# Reading a minibinder's interface with a Pedomonas exonuclease

The starting design is a 68-residue minibinder against a 3'-5' exonuclease from Pedomonas, or possibly one domain of it. Every structure and outcome here is computed, reflecting a model's assessment of the interface rather than a measurement.

Target: MSVRILAIDFETADNGTDSACAVGLALIQNGKITEQSHYLIRPPRQKILYSDIHGIFWEDVADQPSFGELWPELEPTFKQADFFAAHSARFDRSILYGSCAAYGIFAPNKPWLCTVKLARAAWNIFPTKLPNVCEHFDIPLRHHDAMSDARACAEITLRAWHEGRDLSAGIMGSVKYAVSRV

Starting design: DILERYGMTEEEAIAALRGKEIFEAYERGDGEQFANEEKAPSYIGKYREDIMDLFDDPELLAAVEELV

Predicted structure:
């Protein structure tokens, strides 16, 4: 596989699309995962609503970079990717766009592969939450850990590719939102 | 029956639909109408990352809308 696919998982502090507090990345290149990384992010508001889900508290992120401060480190990996991938990709796409917008960053315009849609089309797996798909394939998972979740997403993508599945079945429609063209 | 296929109770499905409304509002920049929902039900938190793919199924959406 000569195509570069970046699997992305965000954890969020609150309901804002700008509220990322962690990101996990797994880069697929040459038919394998070649890079993995994890970053804590200082969200824009101190109150964290979802610590019971992902285990991240304000004290874990208070001294970390904001998304804007982190972006120069992330940008090369995001730019080199041909596709982004995520499990339930509309969620992660909205967090990327909202985070970029909050800091005046032009979001990378790449097609998104949703591994929920891919798993449904390729294997008819229902229910299709990340733990369900991982159990089906015996993929190790620490769910709601951004690195583990991103790696699992990359593994699902690789299995579909190695089986000769049509990855385009997971590509998100580009017209799901109204866009002014004037 | 459609809820059993998705592994959801009626209460969980109603909360997930509410979570979809909240998420979409924040995407549009209209999240302020939900700013005072600091104590979101635990079910919204559980489904937050999956919410948009759940209701791509029009049969599920219709069934849950009948509950509210």
């Amino acid at each position: 596989m000569s195509v570069r696919i970046l699997a992305i998982d965000f954890e969020t502090a609150d309901n804002g699309t700008d509220s990322a507090c962690a990101v996990g990345l797994a880069l697929i290149q040459n038919g394998k995962i070649t890079e993995q990384s994890h970053y804590l992010i200082r969200p824009p508001r101190q109150k964290i609503l979802y610590s019971d889900i992902h285990g991240i508290f304000w004290e874990d992120v208070a001294d970390q970079p904001s998304f804007g401060e982190l972006w120069p480190e992330l940008e090369p990996t995001f730019k080199q990717a041909d596709f982004f991938a995520a499990h339930s990709a509309r969620f992660d796409r909205s967090i990327l766009y909202g985070s970029c917008a909050a800091y005046g960053i032009f979001a990378p315009n790449k097609p998104w592969l949703c591994t929920v849609k891919l798993a449904r089309a390729a294997w008819n797996i229902f229910p299709t939450k990340l733990p369900n798909v991982c159990e089906h394939f015996d993929i190790p998972l620490r769910h709601h850990d951004a690195m583990s979740d991103a790696r699992a997403c990359a593994e699902i993508t690789l299995r579909a590719w190695h089986e000769g599945r049509d990855l385009s079945a997971g590509i998100m429609g580009s017209v799901k939102y109204a866009v002014s063209r004037v | 029956d459609i809820l059993e296929r998705y592994g959801m109770t009626e209460e969980e499905a109603i909360a997930a639909l509410r979570g979809k409304e909240i998420f979409e509002a924040y995407e549009r920049g209209d999240g302020e109408q939900f700013a005072n929902e600091e104590k979101a039900p635990s079910y919204i938190g559980k489904y937050r990352e999956d919410i948009m793919d759940l209701f791509d199924d029009p049969e599920l959406l219709a069934a849950v809308e009948e509950l509210v």

From the binder's helix 2, Ile22 and Tyr26 rest on target Asn15, Phe23 lies against target Phe91, and Glu24 and Glu27 form salt bridges with target Arg90. From helix 4, Arg48 reaches target Asn15, Tyr50 and Phe91, while Asp53 and Asp56 pair with target Lys117. Each variant mutates the running best, initially this design, and only a higher-ranking variant is carried forward.

## The loop and its flanking helices

Problem: What happens when the loop takes two arginines, E38R/Y47R?

Solution: The variant ranks far lower. Binder Glu38 grazes target Lys47 and Leu49, and binder Tyr47 rests on target Lys129. Arginines could be repelled by those lysines, but the model cannot place this variant reliably, and neither mutation is isolated.

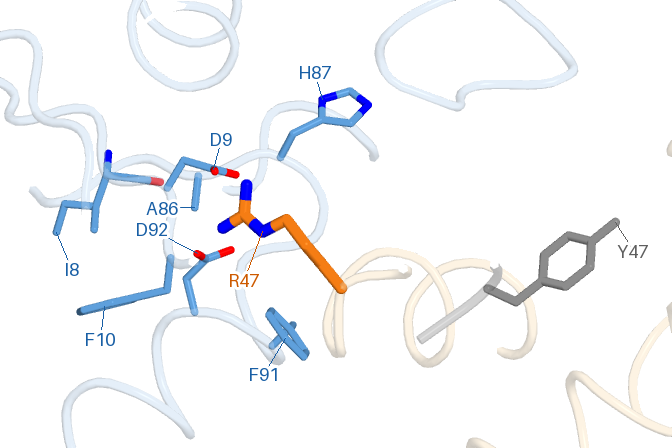
Y47R laid onto the earlier pose, with the old side chain gray, the new one orange, and target residues including Asp9, His87 and Phe91 blue. Here and below, any dashes link polar atoms that lie close in one sampled model; the discussion ignores those that don't recur across predictions.

Problem: How does E27G/I44Y/D56N fare, spanning helix 2, the loop and helix 4?

Solution: It ranks about level and is set aside. Salt bridges to target Arg90 and Lys117 disappear, while the larger Tyr44 settles against target Asn15, Tyr50 and Phe91 in a shifted pose. New packing may offset the lost charge pairs.

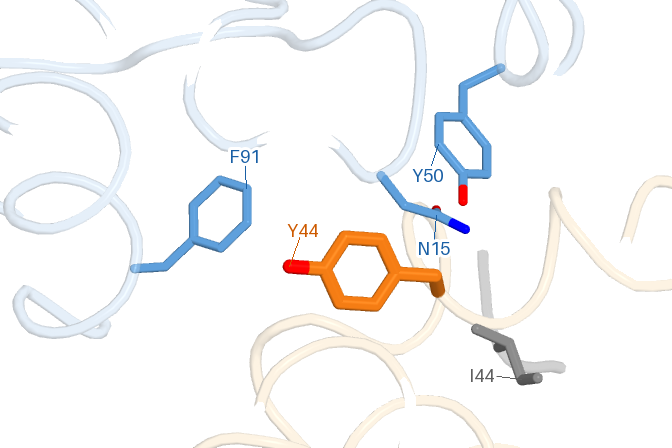
I44Y beside target Asn15, Tyr50 and Phe91.

Problem: What does an aromatic ring in helix 4, D53Y, do?

Solution: It is predicted to stabilize the complex greatly and becomes the running best. The aspartate's bonds to target Ser88 and Lys117 go, and the pose shifts. Tyrosine lies against target Val116, Arg120, Thr128 and Lys129, hydrogen-bonding to the backbone of the last two. Arginine and lysine have long hydrocarbon stems, which probably suit a ring in this pose.

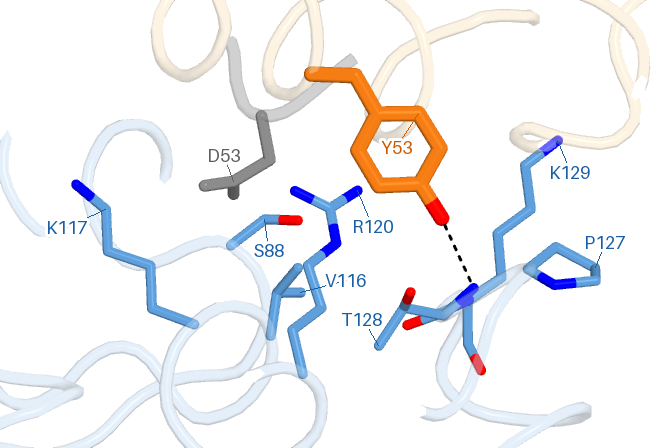
D53Y among target Ser88, Val116, Lys117, Arg120, Thr128 and Lys129.

Problem: With Tyr53 in the binder, where does Y26F/I44V/F55H rank?

Solution: It ranks lower. Phe26 still covers target Asn15 and Gly16, Val44 adds a backbone hydrogen bond to target Tyr50, and His55 adds a hydrogen bond to target Arg90. However, binder Pro41 loses target Leu49 and Tyr50, which may outweigh those gains.

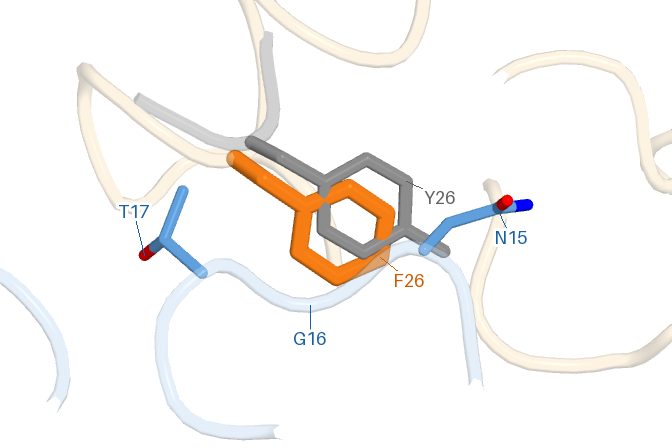
Y26F beside target Asn15, Gly16 and Thr17.

Problem: And just the two helix mutations, Y26F/F55H?

Solution: This pair is also expected to hurt, so the drop does not require Val44. Phe26 stays on target Asn15 and Gly16, and His55 on target Arg90. The contacts leave the result unexplained.

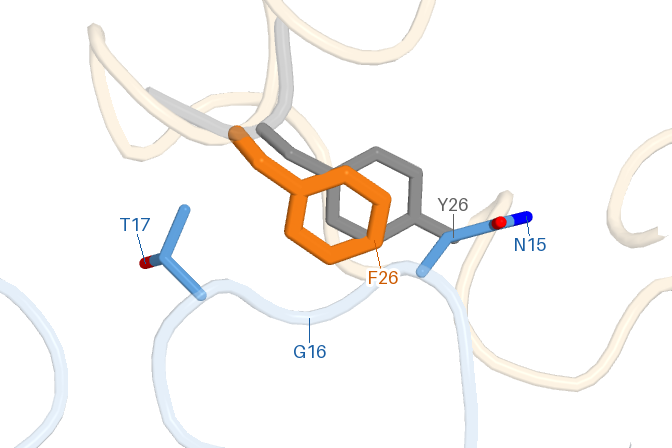
Y26F with target Asn15, Gly16 and Thr17.

Problem: What follows from Y26F/K46R/Y53D?

Solution: By the model, binding becomes far less likely. No dependable pose emerges. Removing binder Tyr53 from target Arg120, Thr128 and Lys129 is a plausible cause, since it undoes the earlier gain, though the other mutations may contribute.

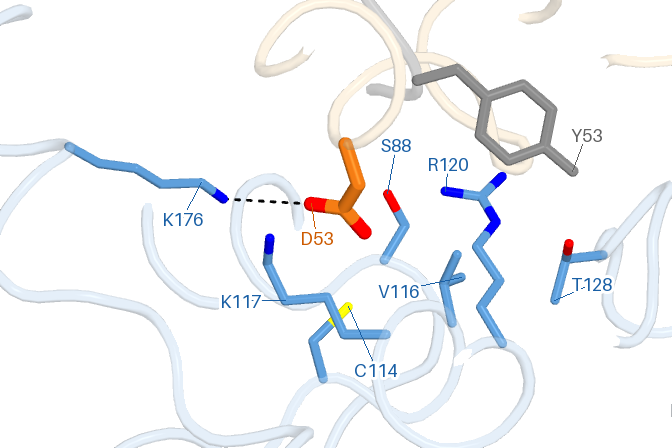
Y53D laid onto the earlier pose, near target Val116, Lys117, Arg120 and Thr128.

## Along the loop and into helix 4

Problem: What comes of giving a loop glycine a side chain, G45R?

Solution: It is predicted to destabilize the complex. Gly45's backbone hydrogen bond to target Tyr50 gives way to contact with target Tyr50 and Ile53 and a salt bridge to target Asp52. Farther off, binder Asp56 loses target Lys117. Glycine may allow a loop shape worth more than the added contacts.

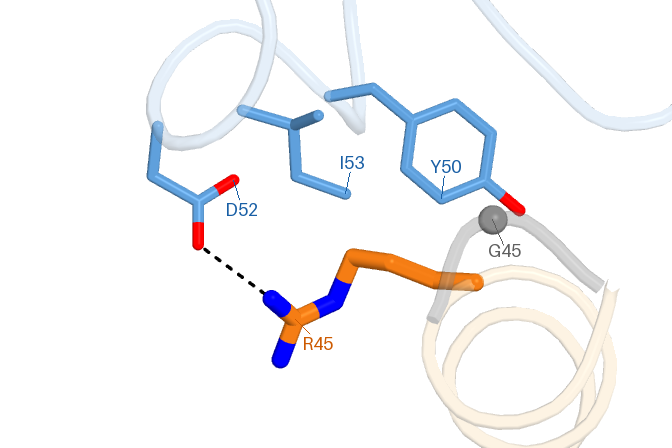
G45R beside target Tyr50, Asp52 and Ile53.

Problem: What about arginine one position along, in K46R/F55H?

Solution: The ranking hardly moves, and the running best stands. Where Lys46 only brushes the target, Arg46 pairs with target Asp52 and leans on target Ile53. His55 remains against target Arg90. A gain and a cost could be cancelling, or both mutations could matter little.

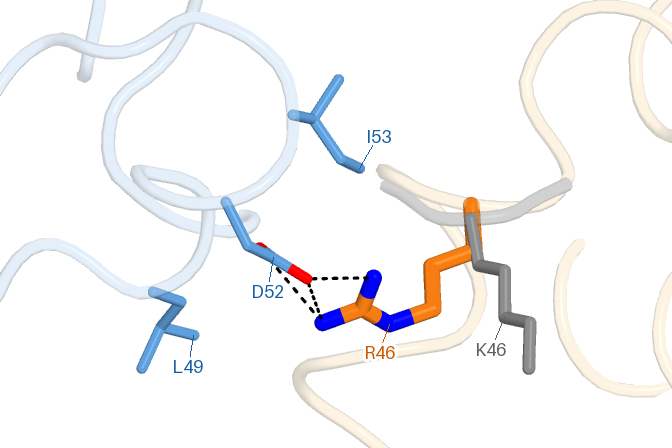
K46R beside target Leu49, Asp52 and Ile53.

Problem: How does a charge reversal in the loop, E37R, play out?

Solution: It is predicted to be roughly neutral and is not kept. Neither side chain makes lasting contact with the target here, which probably explains the indifference.

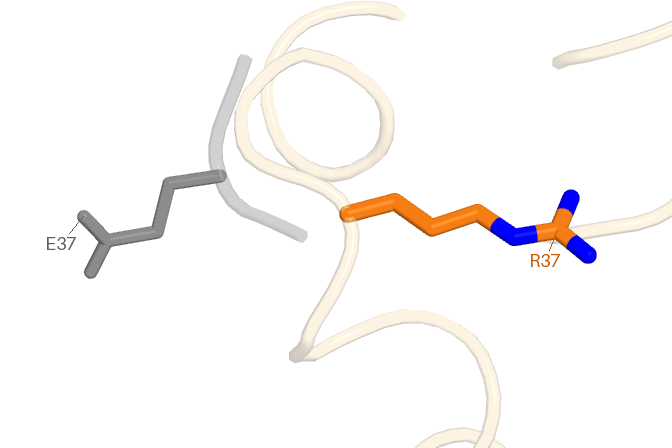
E37R with the old binder laid onto the new pose and no target residue close enough to draw.

Problem: What does trimming a loop side chain by one carbon, I44V, do?

Solution: The rank is essentially unchanged, so isoleucine stays. Both residues touch target Asn15, suggesting that the extra carbon is dispensable, although binder Phe23 slips off target Ser94.

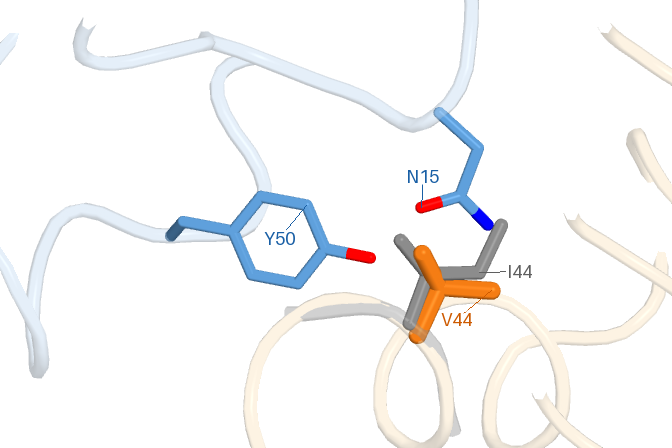
I44V beside target Asn15 and Tyr50.

Problem: How does helix 4 respond to R48I/E49D/F55R?

Solution: The variant is expected to hurt badly, and the model finds no convincing placement. In the running best, Arg48 lies on target Phe91, Glu49 reaches target Lys129 and the Leu130 backbone, and Phe55 covers target Arg90. Shorter side chains may fail to reach, and Arg55 may repel target Arg90, but these effects cannot be separated.

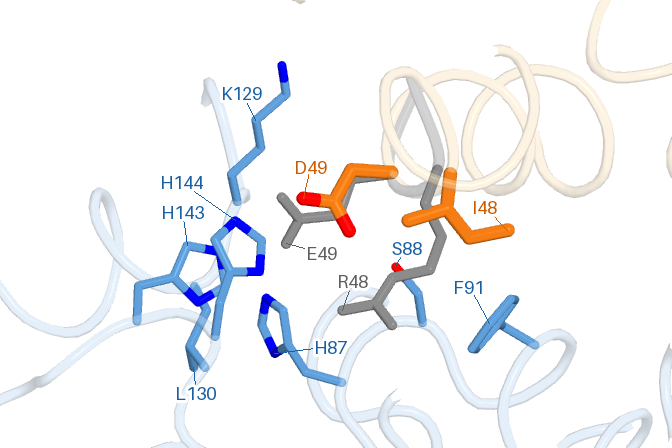
R48I/E49D laid onto the earlier pose, near target Phe91, Lys129, Leu130 and His143.

Problem: What happens when two familiar loop mutations meet in I44V/K46R?

Solution: The pair ranks higher and joins Tyr53 in the running best. Val44 keeps its contact with target Asn15 and adds backbone hydrogen bonds to target Asn15 and Tyr50, while Arg46 again engages target Asp52 and Ile53. Binder Pro41 and Ser42 also gain contacts, suggesting a better-seated loop. Valine alone is neutral, so the benefit may come from arginine or from the combination.

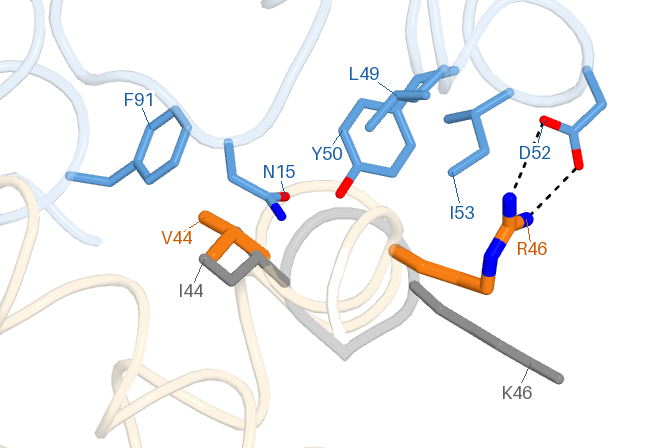
I44V/K46R with target Asn15, Tyr50, Asp52 and Ile53.

## Around target Arg90, Arg120 and Phe126

Problem: With this loop in place, what does Y53D do alone?

Solution: It is predicted to destabilize the complex severely. Tyrosine's packing against target Arg120 and Lys129 vanishes, along with its hydrogen bonds to the target backbone. The pose shifts, and aspartate merely touches target Lys117. In this background, the ring appears to anchor helix 4.

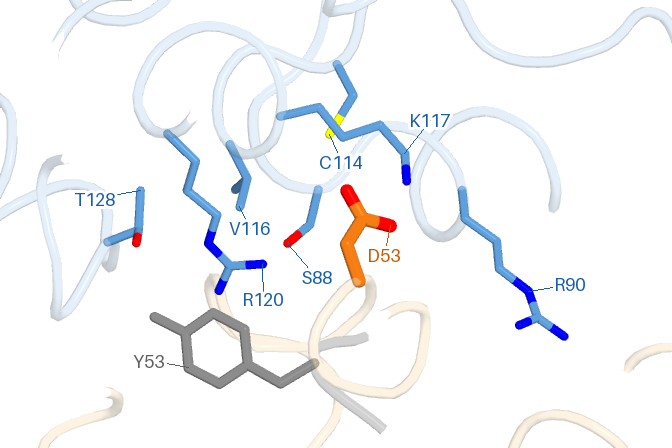
Y53D near target Val116, Lys117, Arg120 and Thr128.

Problem: How do tyrosines in helices 1 and 2, R5Y/E27Y, fare?

Solution: They rank far lower. Position 5 stays on target Phe126, but position 27 abandons target Arg90 and Ser94 for Arg181 and Val182 at the target's tail. Binder Tyr53 also loses some of its hold. The missing salt bridge may be only part of the explanation, since the variant containing E27G loses it at no net cost.

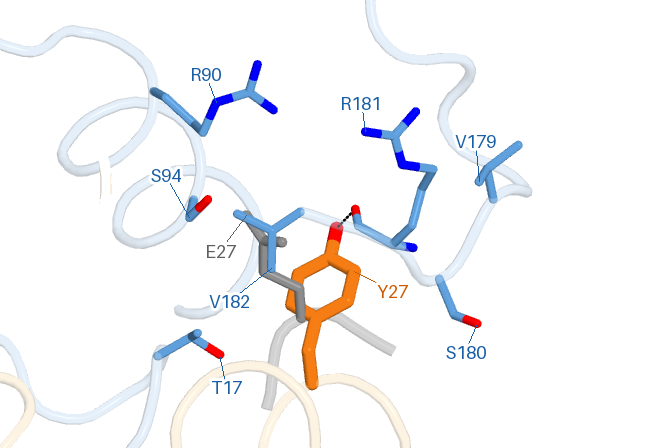
E27Y with target Arg90, Ser94, Arg181 and Val182.

Problem: What is the effect of two acids and a tyrosine, R46E/M52D/F55Y?

Solution: The model finds this variant much less likely to bind. Binder Glu46 loses target Asp52 and Ile53, plausibly through repulsion between the acids. Binder position 52 trades methionine's packing across target Ser88, Arg90 and Phe91 for polar bonds to the first two. Tyr55 stays on target Arg90, but binder Glu27 loses its bridge there, so the new charge pair may simply displace an old one.

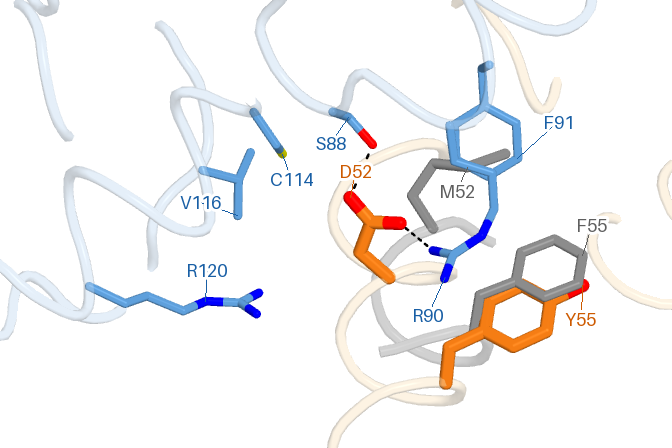
M52D/F55Y near target Ser88, Arg90 and Phe91.

Problem: Where does S42G/Y53D/F55H, in the loop and helix 4, land?

Solution: It is expected to help and becomes the running best. Gly42 largely gives up serine's contact with target Tyr50, and His55 stays against target Arg90. In place of the ring's contacts, Asp53 now forms a salt bridge with target Arg120, while binder Tyr6 gains a backbone hydrogen bond to target Lys129. Because Y53D alone ranks far lower, one or both companions must change the predicted balance, perhaps by letting the binder settle differently.

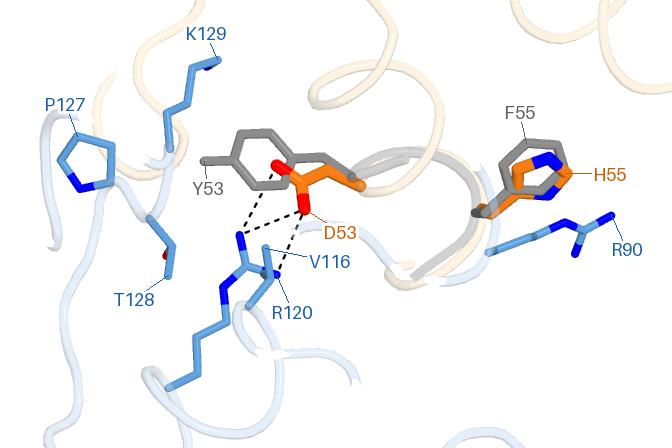
Y53D/F55H with target Arg90, Val116, Arg120 and Lys129.

Problem: What do smaller side chains, R5S/Y26H/R46A, bring?

Solution: The ranking falls steeply. Ser5 only skims target Phe126, and Ala46 loses target Tyr50, Asp52 and Ile53, while His26 remains on target Asn15 and Gly16. Backbone hydrogen bonds from the loop also disappear. Losing the arginines' reach is a reasonable explanation, though no mutation is isolated.

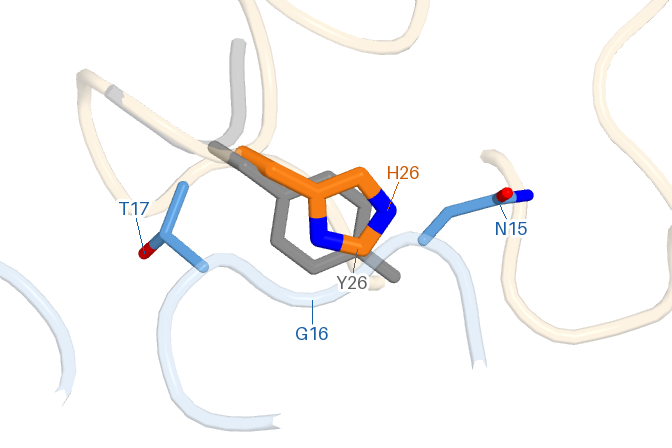
Y26H beside target Asn15, Gly16 and Thr17.

## The whole interface

The overall best is the starting design with S42G/I44V/K46R/F55H, position 53 having returned to aspartate. It ranks far higher than the start, and its interface is predicted with confidence.

Final design: DILERYGMTEEEAIAALRGKEIFEAYERGDGEQFANEEKAPGYVGRYREDIMDLHDDPELLAAVEELV

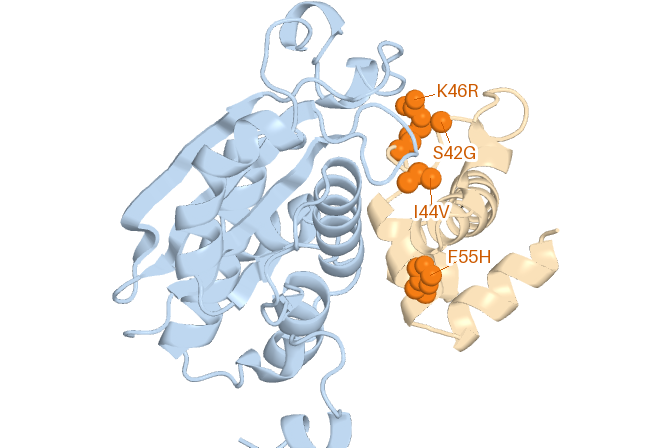
The final complex, with the target pale blue, the binder pale orange, and side chains that differ from the start as orange spheres.

The predictions favor a binder loop whose backbone hydrogen-bonds to target Asn15 and Tyr50, with valine at 44, glycine at 45, and arginine at 46 reaching target Asp52 and Ile53. Binder position 53 depends on context: tyrosine is strongly favored until Gly42 and His55 arrive together, when aspartate can pair with target Arg120.

The favored design also keeps Arg5 on target Phe126, Tyr26 on target Asn15, Glu27 and Met52 at target Arg90, Arg48 at target Phe91, and Glu49 at target Lys129. Support for these long or aromatic side chains comes only from combined mutations.

The predictions disfavor arginine at binder position 45 and combinations that make 46 acidic or small, replace Tyr26, shorten 48 and 49, or put arginines near target Lys47 and Lys129. An added salt bridge does not guarantee a higher rank, so each new contact should be weighed against what the rest of the interface gives up.